Client: The target is a bacterial VapC ribonuclease, with this sequence: MIAEAFLDTNILLYACSAAPDDAEKKARATDLILTTRFALSSQVLQEFIANALRKPALGISESGIDATLELATHAPVKPVDLELIIRAVALRRRFQISHWDATIVAAAQALGCETLYSEDLSHGQDFEGLRVINPFL
The starting binder is: KKKKKKKKKRRRRRRRSRGEKRREAKKTLKILEKAYKKVIKRLKELRKEDDDENDERTYRIIKFAEALLDFYLDAIENIEKELQ

Predicted structure:
Amino acid sequence: MIAEAFLDTNILLYACSAAPDDAEKKARATDLILTTRFALSSQVLQEFIANALRKPALGISESGIDATLELATHAPVKPVDLELIIRAVALRRRFQISHWDATIVAAAQALGCETLYSEDLSHGQDFEGLRVINPFL
Amino acid sequence: KKKKKKKKKRRRRRRRSRGEKRREAKKTLKILEKAYKKVIKRLKELRKEDDDENDERTYRIIKFAEALLDFYLDAIENIEKELQ
Repeated sequence: MIAEAFLDTNILLYACSAAPDDAEKKARATDLILTTRFALSSQVLQEFIANALRKPALGISESGIDATLELATHAPVKPVDLELIIRAVALRRRFQISHWDATIVAAAQALGCETLYSEDLSHGQDFEGLRVINPFL
Repeated sequence: KKKKKKKKKRRRRRRRSRGEKRREAKKTLKILEKAYKKVIKRLKELRKEDDDENDERTYRIIKFAEALLDFYLDAIENIEKELQ
């Protein structure tokens, strides 16, 4: 299965958020999810669940968590294993990004994605053929 | 190394007037209503694609789009309660 783009955690959080301040980003995130052949990683799903539970202001219900996991069932989901962690360490050193960001990049690269949609990484940055796009600019 | 320090938004310390809160709520409502209609339009397109291709991935995206409609209706209802 070939994925066009990799979605960082905030895309899922905005799509499911009930916070009024997130409305514009929610609209963009939902459009992206519904129009893109996307991939995820186990890290992205874990971060999504952790934030949904920890941040009640987002208003993400258990049904929102269930819907997101159902969505992920038939999308490419890259597990974070030792090989990926080793690559993330190399990316962290080379590109001077956080380890968690490096793990996201490593997962997107491993799945062969051309695009990484991310709010936190630098818009336009290239990671060896993987281009970061901040969809909320 | 954390990326939290790029640019801090100024805190909204001061209480907004009822008129300002109402105007912002109405703006948010319009954004949500427009997005809701867009999801409906996309859902119709996805259902047509699924009928033609019978694709498991498309089916799962359809199920998520249906859940999104519920999320949008809940958010719209919450804003409407604030406006009453």
What is the site like?

Consultant: It is mostly helical. Two binder helices cover target residues including the nonpolar C16, P20, A23, L34 and L71, with charged D31, R37 and E70 alongside. Every structure and binding effect discussed here is inferred by computation, not observed.

Client: Each candidate is compared with the best design so far, the incumbent. What does L46E do in the binder's first helix?

Consultant: It is predicted to weaken binding greatly. Leucine only grazes target L34, and with glutamate no reliable placement emerges. So slight a contact hardly explains this; the charge may disturb the binder's own helix packing.

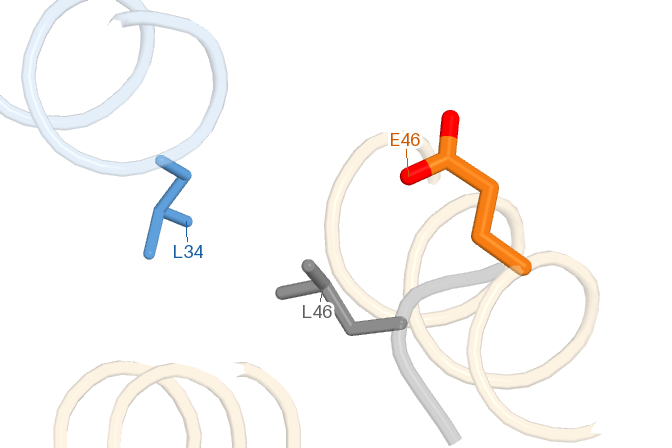
L46E laid onto the earlier design's pose near target L34, with the old side chain gray, the new one orange and target residues blue. Only one of the repeated predictions is pictured each time, with dashes for its possible hydrogen bonds; only those that persist from model to model count as bonds in the text.

Client: And A65T, in the second helix?

Consultant: That is a poorer predicted binder. Alanine rests against target L34, whereas threonine scarcely reaches it. Despite new contacts elsewhere, binder V39 loses L34 and binder R42 loses its hydrogen bond to L34's backbone. The larger side chain probably prevents a close fit.

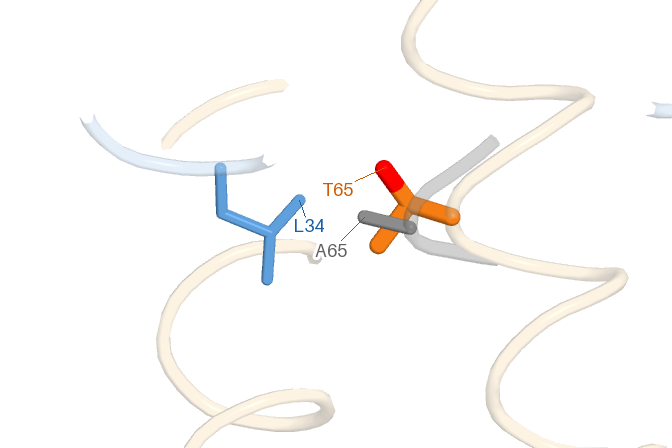
A65T beside target L34.

Client: What about T28I in the first helix?

Consultant: It is predicted to be harmless, without helping. Both side chains lie against target P20, so the more hydrophobic isoleucine finds no new partner.

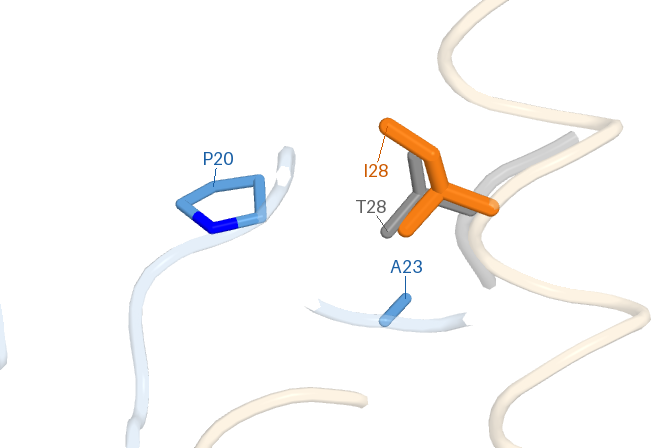
T28I with target P20 and A23.

Client: How does L68F fare in the second helix?

Consultant: It is expected to reduce affinity sharply. Leucine nestles against target T30 and L34; phenylalanine meets target A15 instead, and the binder shifts. Binder R42 loses its backbone hydrogen bond, and binder R60 its salt bridge to target E70. The rigid ring seems too bulky here.

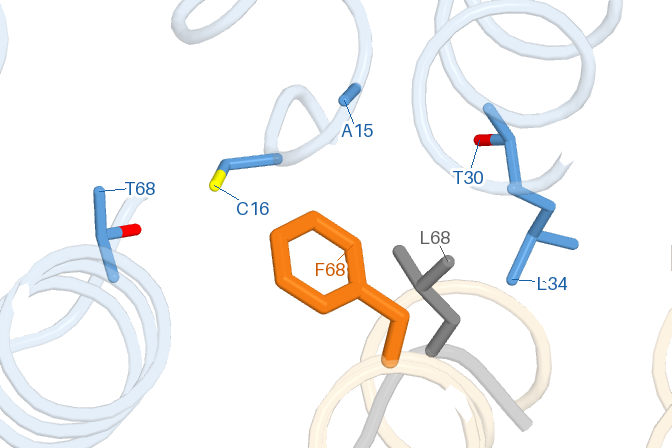
L68F among target A15, C16, T30, L34 and T68.

Client: What does A65V do?

Consultant: This mutation is predicted to be harmful. Like threonine, valine retains little of alanine's contact with target L34, and binder V39 and R42 suffer the same losses. Since polar and nonpolar replacements behave alike, size or branching near the backbone is the likely problem.

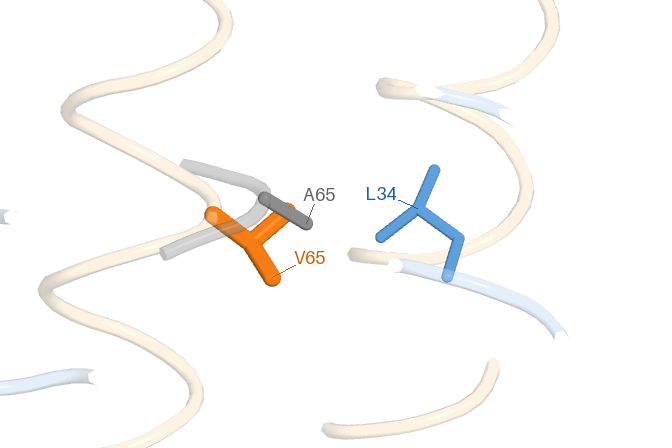
A65V beside target L34.

Client: And V39A, in the first helix?

Consultant: It is a much poorer predicted binder. Valine presses against target L34, which alanine only brushes, and binder Y72 loses its packing against target T30. Removing valine's methyl groups probably leaves a gap in the hydrophobic cover around L34.

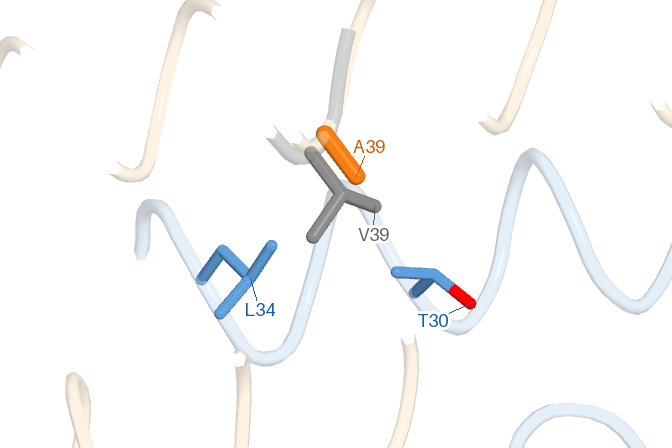
V39A with target T30 and L34.

Client: What happens with A67V in the binder's second helix?

Consultant: Predicted affinity stays about level. Alanine just skims the target's own A67, while valine meets both that residue and target L71. However, binder F64, A65 and F71 lose contact with target C16, L34 and G64 respectively, which may cancel the gain.

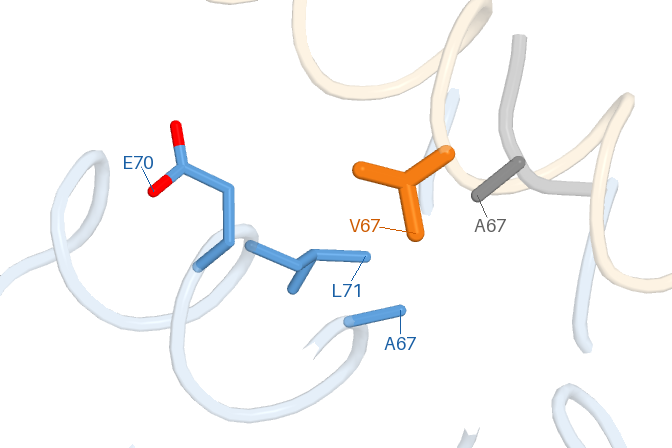
Binder mutation A67V with target A67, E70 and L71.

Client: What about F64Y in the same helix?

Consultant: It is predicted to strengthen binding, and this candidate becomes the incumbent. Phenylalanine contacts target C16, I33, A67 and L71; tyrosine keeps all but C16. The ring still suits this nonpolar patch, but no hydrogen bond to the target appears for the added hydroxyl, so the contacts leave the gain unexplained.

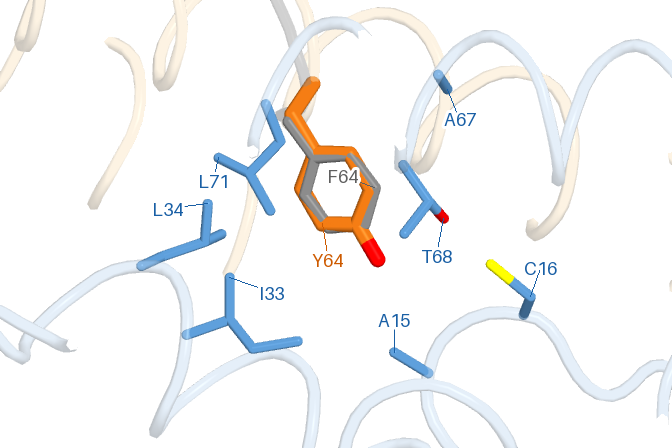
F64Y among target C16, I33, A67 and L71.

Client: With F64Y carried forward, what does G19A do in the first helix?

Consultant: It is expected to leave affinity much as it is. Neither residue makes lasting contact with the target. Alanine generally favors helices more than glycine does, but no benefit shows here.

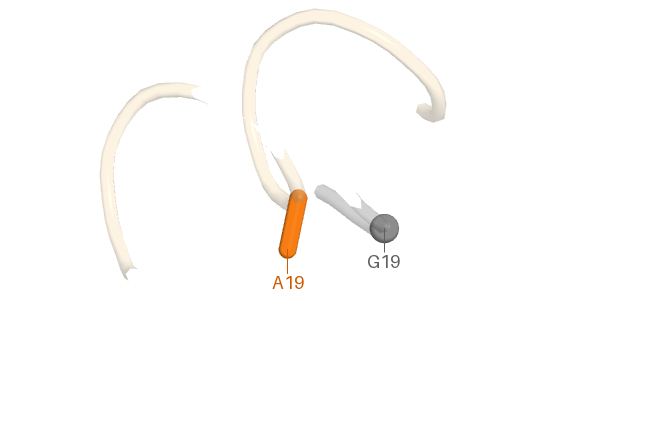
G19A, with no target residue close enough to draw.

Client: And V39I?

Consultant: That mutation is predicted to be harmless. Isoleucine sits against target L34 just as valine does. Together with the alanine result, this suggests the position needs enough hydrophobic bulk to reach L34, with no reward for an extra carbon.

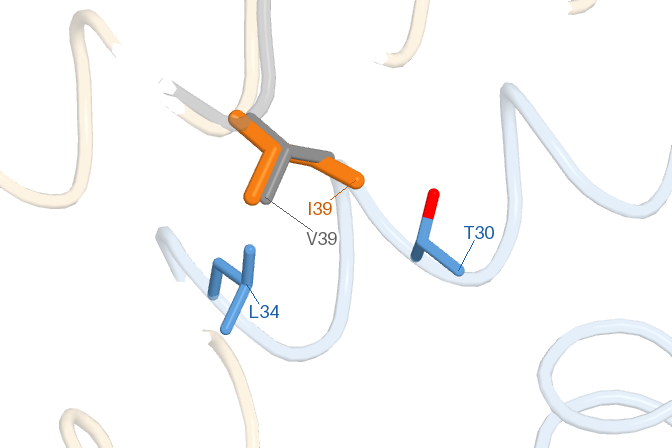
V39I with target T30 and L34.

Client: How about I31F in the first helix?

Consultant: It is neither a better nor a poorer predicted binder. Phenylalanine keeps isoleucine's contacts with target A23 and E24 and adds A27. New contacts form with target A15 and A18, but binder T28, A35 and V39 lose theirs, so the ring seems merely to redistribute the packing.

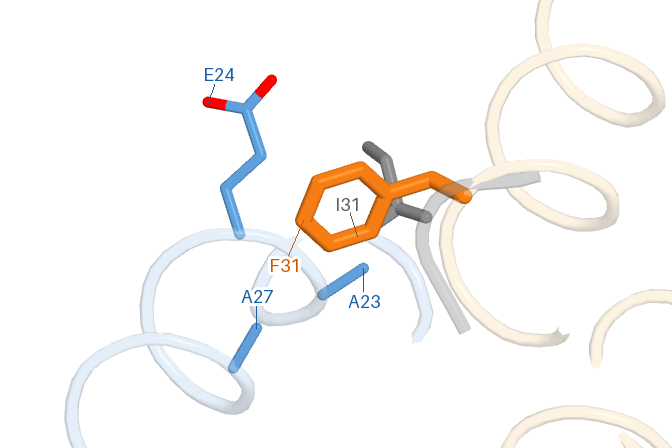
I31F with target A23, E24 and A27.

Client: What does A67I do on the binder?

Consultant: Predicted binding is essentially unchanged. Isoleucine makes fuller contact with target A67 than alanine does. As with valine, though, extra hydrophobic surface here appears to count for little.

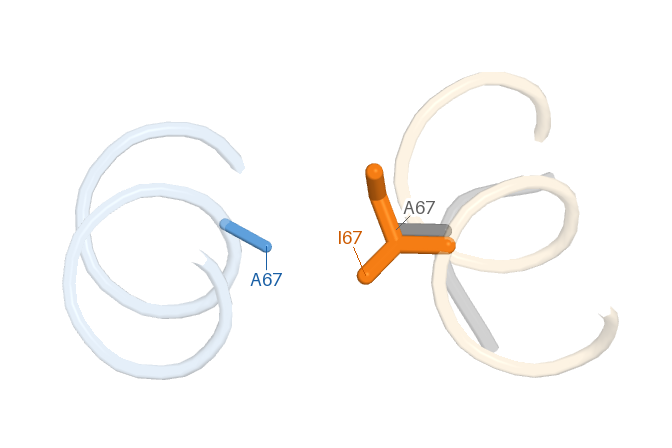
Binder mutation A67I beside target A67.

Client: And F71H, in the second helix?

Consultant: It is predicted to be harmless. The incumbent's phenylalanine leans on target G64, while the more polar histidine holds no persistent contact, and binder Y72 loses its packing against target T30. The phenylalanine's contact therefore seems to contribute little.

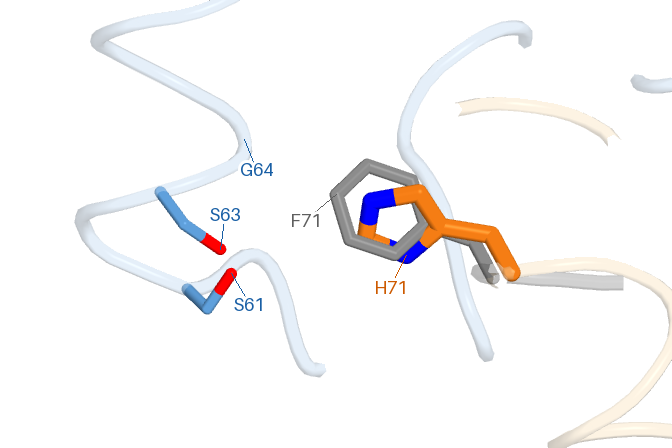
F71H near target S61, S63 and G64.

Client: What about R57H, earlier in that helix?

Consultant: No real change in affinity is expected. Arginine lies against target R37, putting positive charges together; histidine only skims target T36, R37 and F38. Binder D55 gains a salt bridge to R37, and binder R60 a hydrogen bond to target H74. These gains and the eased repulsion may simply offset the lost packing.

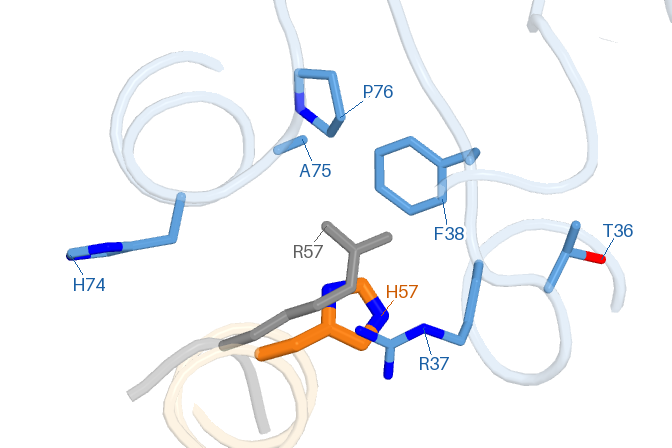
R57H near target T36, R37, F38 and H74.

Client: How does F71M fare?

Consultant: It is expected to enhance affinity, making this candidate the incumbent. Methionine exchanges phenylalanine's contact with target G64 for one with target C16, which binder residue 64 no longer touches. A flexible, nonpolar chain plausibly settles against that cysteine more readily than either the phenylalanine or histidine ring.

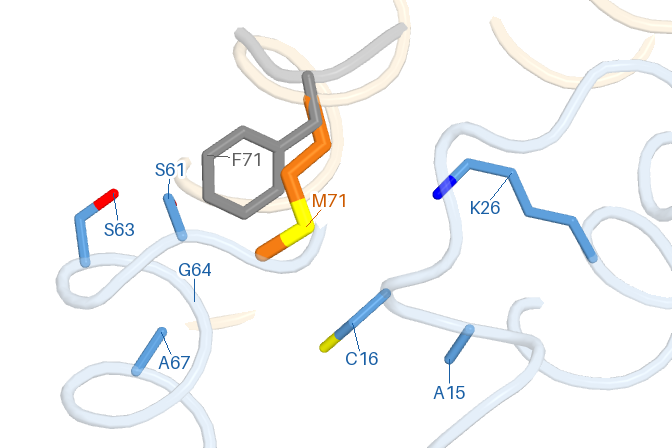
F71M with target A15, C16, G64 and A67.

Client: With F64Y and F71M in place, what does L32D do in the first helix?

Consultant: It is predicted to be very harmful. Leucine covers target A23, whereas the aspartate candidate has no dependable docked position, leaving its contacts uncertain. A charge probably suits this nonpolar spot badly, and aspartate also tends to destabilize helices.

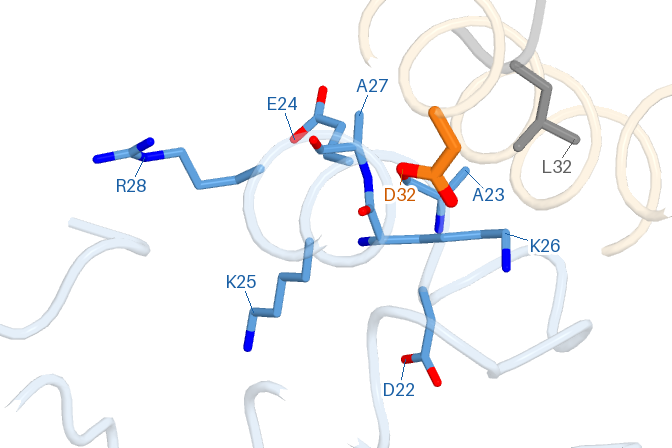
L32D laid onto the earlier design's pose, near target D22, A23, E24 and A27.

Client: Which design comes out best overall?

Consultant: The one carrying F64Y and F71M, a better predicted binder than the start, with a confidently modelled interface. Its sequence is: KKKKKKKKKRRRRRRRSRGEKRREAKKTLKILEKAYKKVIKRLKELRKEDDDENDERTYRIIKYAEALLDMYLDAIENIEKELQ

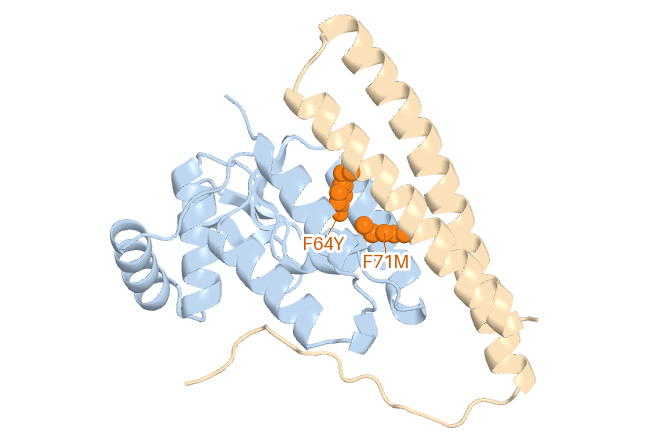
The final complex, with the target pale blue, the binder pale orange and the side chains changed from the start as orange spheres.

Client: So what does this target want from a binder?

Consultant: The predictions favor a snug hydrophobic fit around target L34: valine or isoleucine at binder position 39, a small alanine at 65 and leucine at 68. They also favor leucine at binder 32 over target A23, tyrosine at 64 against target I33, A67 and L71, and methionine at 71 against target C16.

In the modelled interface, binder K38 and R60 form salt bridges with target D31 and E70, while binder R42 and Y72 hydrogen-bond to the target backbone at L34 and K26. No mutation tests those directly. Binder positions 19, 28, 31, 57 and 67 tolerate the replacements tried, without predicted gain.

The predictions argue against acidic residues at binder 32 or 46, shrinking 39 to alanine, branched side chains at 65 and phenylalanine at 68.